User: The target is ribonuclease P/MRP protein subunit POP5 from Auxenochlorella protothecoides.

Target sequence: MVRFKNRYMVFELEWKHDSGSAGLNELKLLQVFRQAVQDLHGEALLGLVLASLQVKYYNPLQHLCVVRCGRDDHTKVWAALTCLTAIKNEPVAIRLVHLTGDVNACKALMLKTLPEDDGAGPNAKIFAQARLNIEAMEV

Starting binder sequence: MTLKELVEIAEKMVENGPSQEGFDKIVEGRWLLYDIKQEIKKAEEAGSKELKELKKLYAEFIKLIKKAYNNQ

Here is the predicted structure of the unmutated complex.
């Protein structure tokens, strides 16, 4: 049995309005992204694509997410997200900023995106949890 | 940027395959695509047959994007 090869895509979400990311998390993004793939490409191509599609990380303060998919599917996923114009009726632009097949390279990149810890801000707990979530990211 | 220019970008993607450059140009047209989808939705909800040419061109754009992947 052939082992699957994966791709990790880091996407930036640019919201048209400052409140656009309210209430989103990895699970809700996955549901939206699965629907976007289905809408663009149709149901006939989707079984294997959707089985491997995951949202591994989302930080709404950074406007970044990590999407995992199969190597052979990544361009289809990329196209679907590029053509997605809104999430929950909030206008959004989704841009690929990094592609790798190596989960450790992805983790290293995502750790670099985190602000230095100032320990005092209202977001400090969110970034501390984000660091933990990045470190826990597996294949 | 116009919807016609986005169609031309998609046509090149069919010919040459998908590329970072092609997708980046589509992202530059994101707000245009959003506005077009909203106008088409409004016309359909109102039962209006206006915007027929816009609907046709938008559908052609989507068809070309799908073709670029399925023919590669």
């Amino acid at each position: 049995m052939v082992r699957f090869k994966n791709r990790y895509m880091v996407f930036e979400l640019e919201w048209k309005h400052d409140s656009g990311s309210a209430g989103l998390n990895e699970l809700k993004l996955l549901q939206v992204f699965r629907q976007a793939v289905q809408d663009l490409h149709g149901e006939a191509l989707l079984g294997l694509v959707l089985a491997s599609l995951q949202v591994k990380y989302y930080n709404p303060l950074q406007h970044l997410c990590v999407v995992r998919c199969g190597r052979d599917d990544h361009t289809k996923v990329w196209a679907a997200l590029t053509c997605l114009t809104a999430i929950k009726n909030e206008p959004v632009a989704i841009r690929l900023v990094h592609l790798t097949g190596d989960v450790n390279a992805c983790k290293a990149l995502m750790l670099k995106t985190l602000p230095e810890d100032d320990g005092a801000g209202p977001n400090a707990k969110i970034f501390a949890q984000a660091r933990l979530n990045i470190e826990a990211m597996e294949v | 940027m116009t919807l016609k220019e986005l169609v031309e970008i998609a046509e090149k993607m069919v010919e040459n395959g998908p590329s970072q450059e092609g997708f980046d140009k589509i992202v530059e047209g994101r707000w245009l695509l959003y506005d077009i989808k909203q106008e088409i939705k409004k016309a359909e909800e109102a039962g209006s047959k206006e915007l027929k040419e816009l609907k046709k061109l938008y559908a052609e754009f989507i068809k070309l994007i799908k073709k670029a992947y399925n023919n590669q």

Expert: All structures and binding effects here are computed predictions, not measurements.

User: Binder Tyr69 rests against target Thr75 and Ala79. What's the verdict on Tyr69 to Phe?

Expert: Neutral: predicted binding is about unchanged, so Tyr stays. Phe keeps both contacts and adds target His41 and Lys76, while binder Arg30 trades two hydrogen bonds for a salt bridge with target Glu14. The hydroxyl seems dispensable.

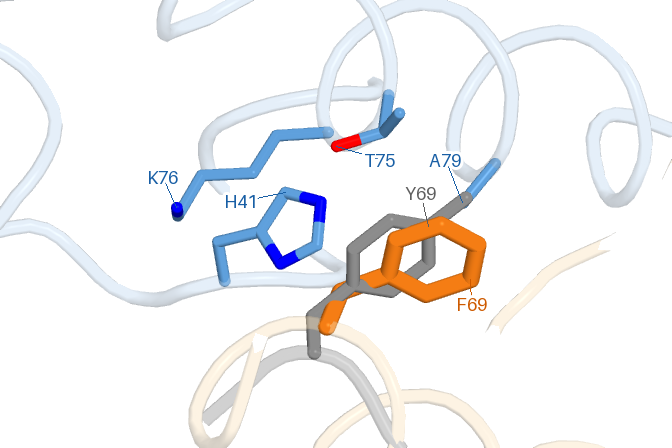
Tyr69 to Phe, with the old side chain gray, the new one orange, and target His41, Thr75, Lys76 and Ala79 blue. These views use one predicted model apiece and draw its polar contacts as dashes; the text goes by what most predictions agree on, which may be fewer bonds.

User: Binder Ile26 touches target Thr82, and binder Trp31 covers target Lys16, Pro91, Val92 and Ala93. Is binding preserved, improved or reduced following Ile26 to Val and Trp31 to Tyr?

Expert: Reduced, by prediction, and no reliable bound structure emerges. Both swaps shrink nonpolar side chains, which may loosen packing, but their effects can't be separated.

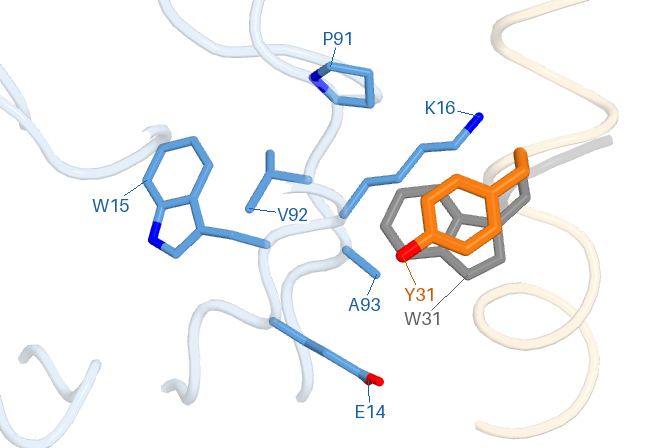
Trp31 to Tyr, near target Lys16, Pro91, Val92 and Ala93.

User: Binder Val27 grazes the target around Arg95, binder Lys37 hydrogen-bonds to target Thr85, and binder Lys66 touches target Leu40. Is Val27 to Ile, Lys37 to Asp and Lys66 to Gln an improvement over the running best?

Expert: No, it's predicted to be on par. Ile meets target Arg95 and Gln bonds to the target's Leu40 backbone, but Asp hardly reaches target Thr85. Gains and losses may cancel.

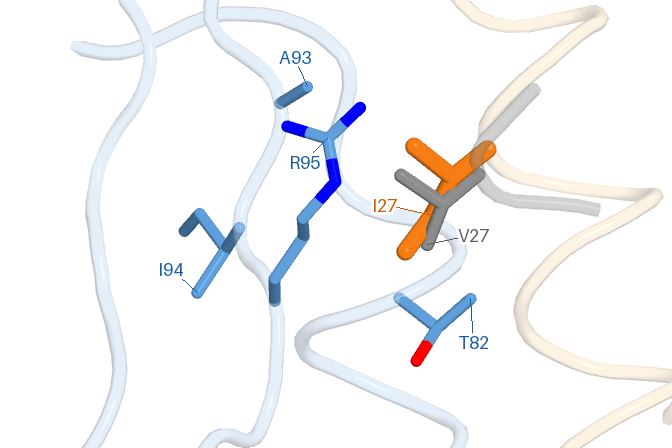
Val27 to Ile, beside target Thr82, Ala93, Ile94 and Arg95.

User: Binder Tyr34 lies against target Thr85, Ala86 and Pro91. Claim: Tyr34 to Lys binds better than the running best. Agree or disagree?

Expert: Disagree; it's predicted to bind far worse, and its placement is uncertain. Replacing a broad ring with a flexible, charged chain probably suits this largely nonpolar patch poorly.

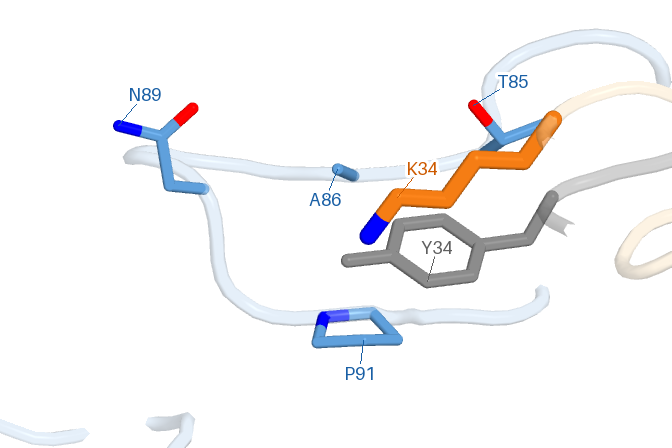
Tyr34 to Lys, with target Thr85, Ala86, Asn89 and Pro91.

User: Binder Gln20 leans on target Trp78. Describe how the Gln20 to Glu mutant binds compared with the running best.

Expert: It's expected to bind about equally. Glu makes no lasting contact, and small packing gains and losses appear elsewhere, suggesting that the original contact contributes little.

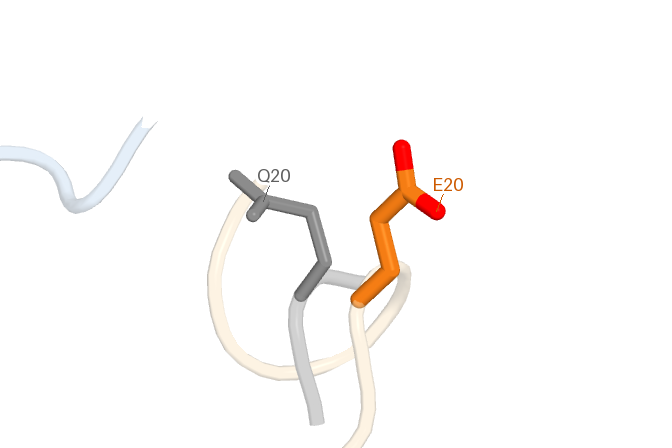
Gln20 to Glu, with the old binder overlaid on the new pose.

User: Binder Arg30 hydrogen-bonds to the backbone of target Thr82, Cys83 and Leu84. Binder Tyr34 covers the target's Pro91 patch, and binder Lys41 brushes target Asn89. Is Arg30 to Phe, Tyr34 to Gln and Lys41 to Glu predicted to bind more strongly?

Expert: No, it appears to bind far more weakly, with no dependable pose. Phe cannot supply arginine's hydrogen bonds, and Gln offers less nonpolar surface than Tyr. Either could matter, but no swap is isolated.

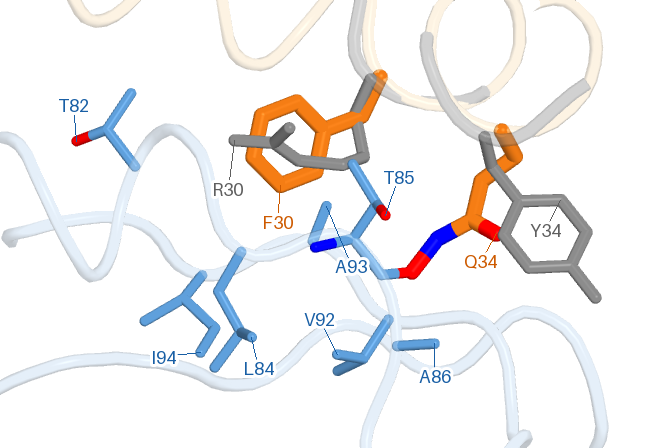
Arg30 to Phe and Tyr34 to Gln, near target Thr82, Leu84, Thr85 and Val92.

User: Binder Gln20 contacts target Trp78, and binder Trp31 spans target Lys16 and Pro91 through Ala93. What's the verdict on Gln20 to Val with Trp31 to Tyr?

Expert: Unfavorable, with weaker predicted binding and no trustworthy contacts to inspect. Both mutants carrying Trp31 to Tyr fall behind, hinting that the larger ring matters, though each includes another swap.

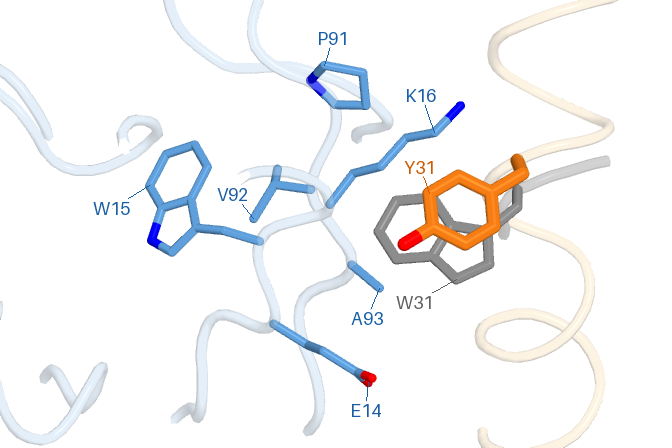
Trp31 to Tyr, shown with target Glu14, Lys16, Pro91 and Val92.

User: Again at binder Gln20, beside target Trp78: is binding preserved, improved or reduced following Gln20 to Tyr?

Expert: Preserved, in the model. Tyr touches target Trp78 and Leu96, but the added contact brings no clear benefit. The starting design remains the running best.

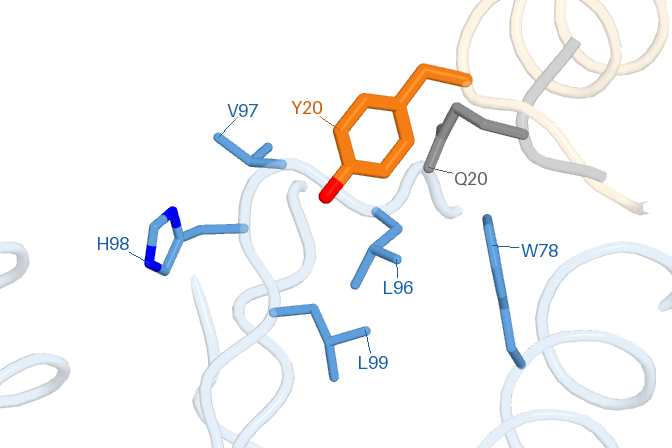
Gln20 to Tyr, beside target Trp78 and Leu96.

User: Binder Lys37 hydrogen-bonds to target Thr85, while binder Asn70 has no stable partner on the target. Is Lys37 to Gln with Asn70 to Asp an improvement?

Expert: Yes, a predicted improvement, and both swaps enter the running best. Gln keeps the hydrogen bond, and Asp forms a salt bridge with target Lys76. Binder Lys66 and Tyr69 also gain hydrogen bonds, though some packing is lost elsewhere. The new charge pair is a plausible reason, but neither swap is tested alone.

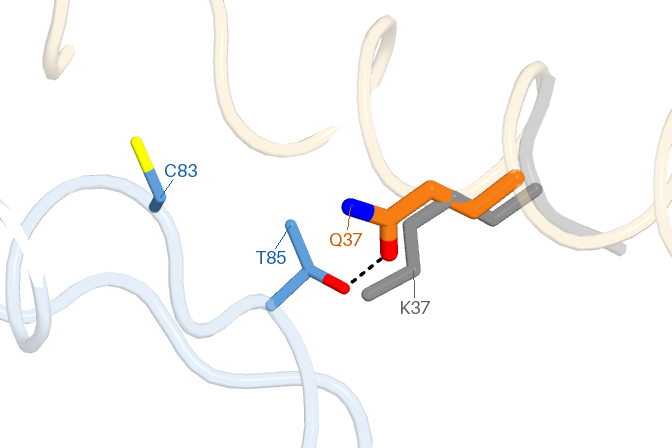
Lys37 to Gln, near target Cys83 and Thr85.

User: Binder Tyr69 now touches target Trp78 and Ala79 and hydrogen-bonds to target Thr82. Claim: Tyr69 to Lys binds better than the running best. Agree or disagree?

Expert: Agree, it's predicted to bind better and is carried forward. Lys lies against target His41 and Lys76 and makes a backbone hydrogen bond with target Thr75. Binder Gln20 and Phe23 regain packing, so a slimmer side chain may let the helices settle better.

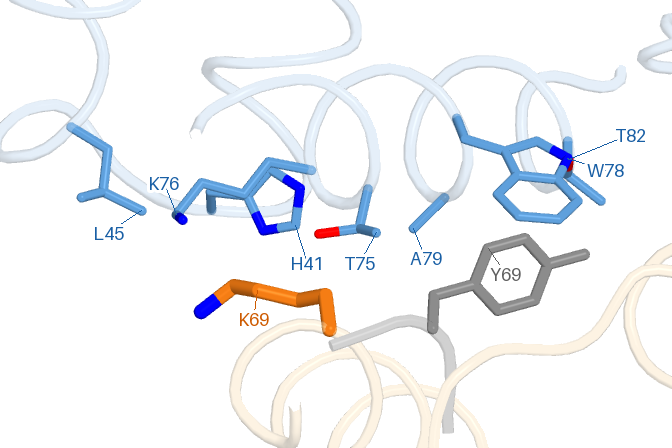
Tyr69 to Lys, among target His41, Thr75, Lys76, Trp78 and Thr82.

User: Binder Leu33 only skims target Thr85, binder Tyr34 covers target Thr85, Ala86 and Pro91, and binder Lys69 meets target His41, Thr75 and Lys76. Describe how Leu33 to Arg, Tyr34 to Met and Lys69 to Leu compares with the running best.

Expert: It's predicted to bind far more tightly and becomes the running best. Arg hydrogen-bonds to the backbone of target Thr82 and Cys83, Met contacts target Lys16, Thr85 and Pro91, and Leu fits against target Thr75, Lys76 and Ala79. Arg may satisfy exposed carbonyls at a helix end, while Met preserves nonpolar cover and Leu removes a positive charge beside target Lys76. This mutant alone can't apportion the credit.

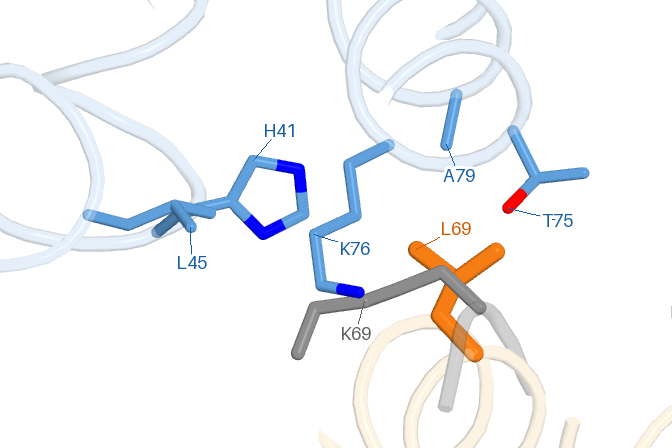
Lys69 to Leu, with target His41, Thr75, Lys76 and Ala79.

User: Binder Arg33 bonds to the backbone of target Thr82 and Cys83. Is Arg33 to Val predicted to bind more strongly?

Expert: No, it appears to bind far more weakly. Val touches target Thr85, but its short side chain cannot donate hydrogen bonds, which probably explains the loss.

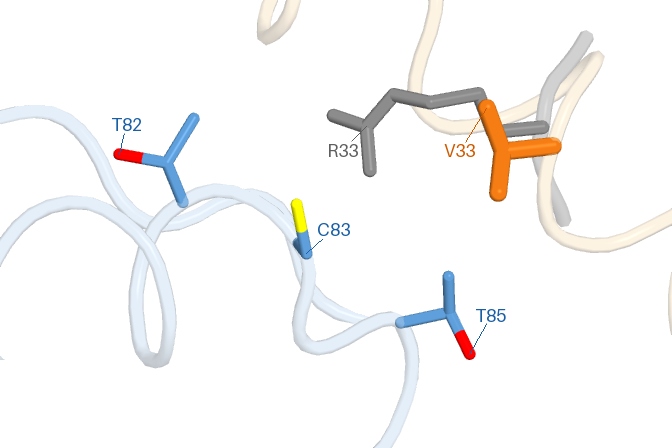
Arg33 to Val, near target Thr82, Cys83 and Thr85.

User: Binder Gln20 now touches target Trp78 and bonds to the target's Leu96 backbone. What's the verdict on Gln20 to Pro?

Expert: Neutral: computed binding is about unchanged, so Gln stays. Pro keeps the contact with target Trp78 and loses the hydrogen bond, which seems expendable.

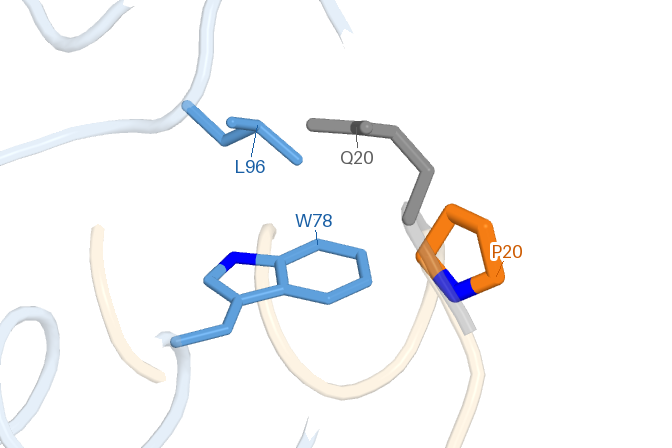
Gln20 to Pro, beside target Trp78 and Leu96.

User: Return to binder Arg33, bonded to target Thr82 and Cys83. Is binding preserved, improved or reduced following Arg33 to Leu?

Expert: Greatly reduced, by prediction. Leu scarcely reaches target Thr85, and the backbone bonds vanish. Because this restores the original residue while keeping binder Met34 and Leu69, it isolates Arg33 as a major contributor.

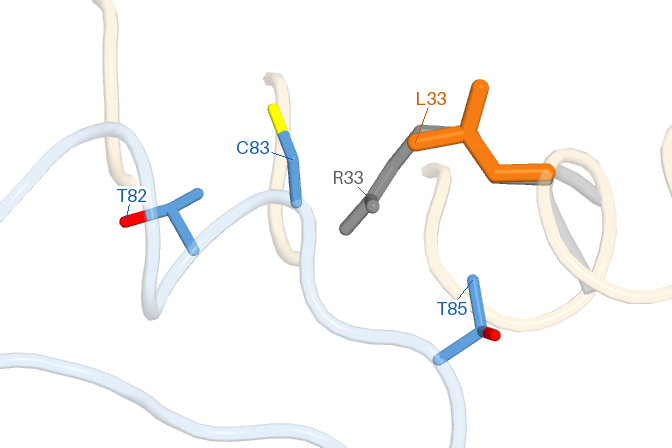
Arg33 to Leu, with target Thr82, Cys83 and Thr85.

User: Binder Asp24 grazes target Arg95 and Leu96, and binder Leu32 makes no persistent target contact. Is Asp24 to Asn with Leu32 to Val an improvement?

Expert: No, it's a predicted step backward. Neither new residue holds a target contact, but binder Arg30 now sits near the like charge of target Arg95. Removing a negative charge may worsen that repulsion, or Val may weaken the helix; the cause is unresolved.

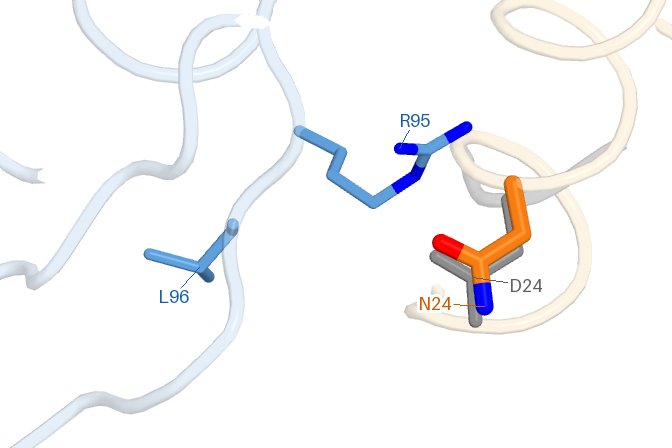
Asp24 to Asn, near target Arg95 and Leu96.

User: Binder Pro18, in a loop, touches target Thr75. Claim: Pro18 to Ala binds better than the running best. Agree or disagree?

Expert: Disagree; predicted binding is about equal, so Pro stays. Ala loses the contact, while binder Lys66 gains a possibly compensating bond to the target's Leu40 backbone.

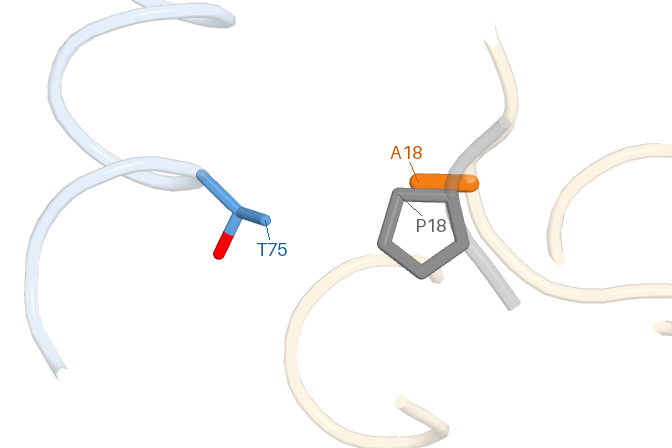
Pro18 to Ala, beside target Thr75.

User: Which design is best overall?

Expert: The one carrying Leu33 to Arg, Tyr34 to Met, Lys37 to Gln, Tyr69 to Leu and Asn70 to Asp. Its interface is confidently modelled, and it's predicted to bind far better than the start.

Final sequence: MTLKELVEIAEKMVENGPSQEGFDKIVEGRWLRMDIQQEIKKAEEAGSKELKELKKLYAEFIKLIKKALDNQ

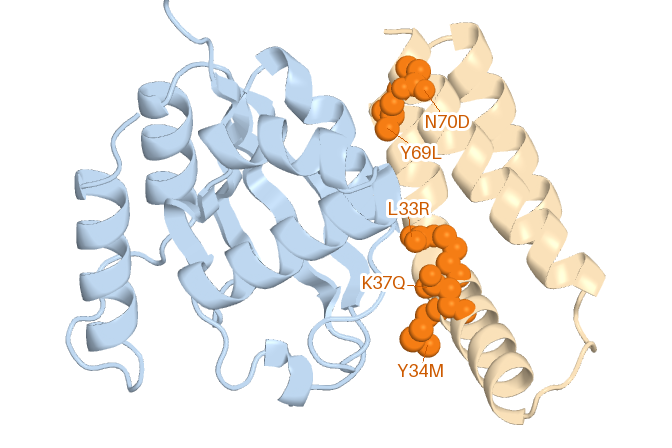
The final complex, with the target pale blue, the binder pale orange and the changed side chains as orange spheres.

User: What does this target want from a binder?

Expert: The predictions most clearly favor Arg at binder position 33, donating hydrogen bonds to the backbone of target Thr82 and Cys83. They also appear to favor nonpolar bulk around target Pro91, from binder Trp31 and Tyr or Met at 34. Binder position 69 needs no ring, and Leu fits there. Binder Gln37 and Asp70 help as a pair, although the salt bridge from Asp70 is absent in the final model.

Binder Phe23 and Ile26 cover the target helix around Thr82, and binder Arg30 pairs with target Glu14, but none is tested alone. Binder positions 18 and 20 tolerate the swaps tried singly.

The predictions argue against Val or Leu at binder position 33 and Lys at 34. Less certainly, they discourage shrinking binder Trp31, replacing binder Arg30 with Phe, or removing negative charge near target Arg95.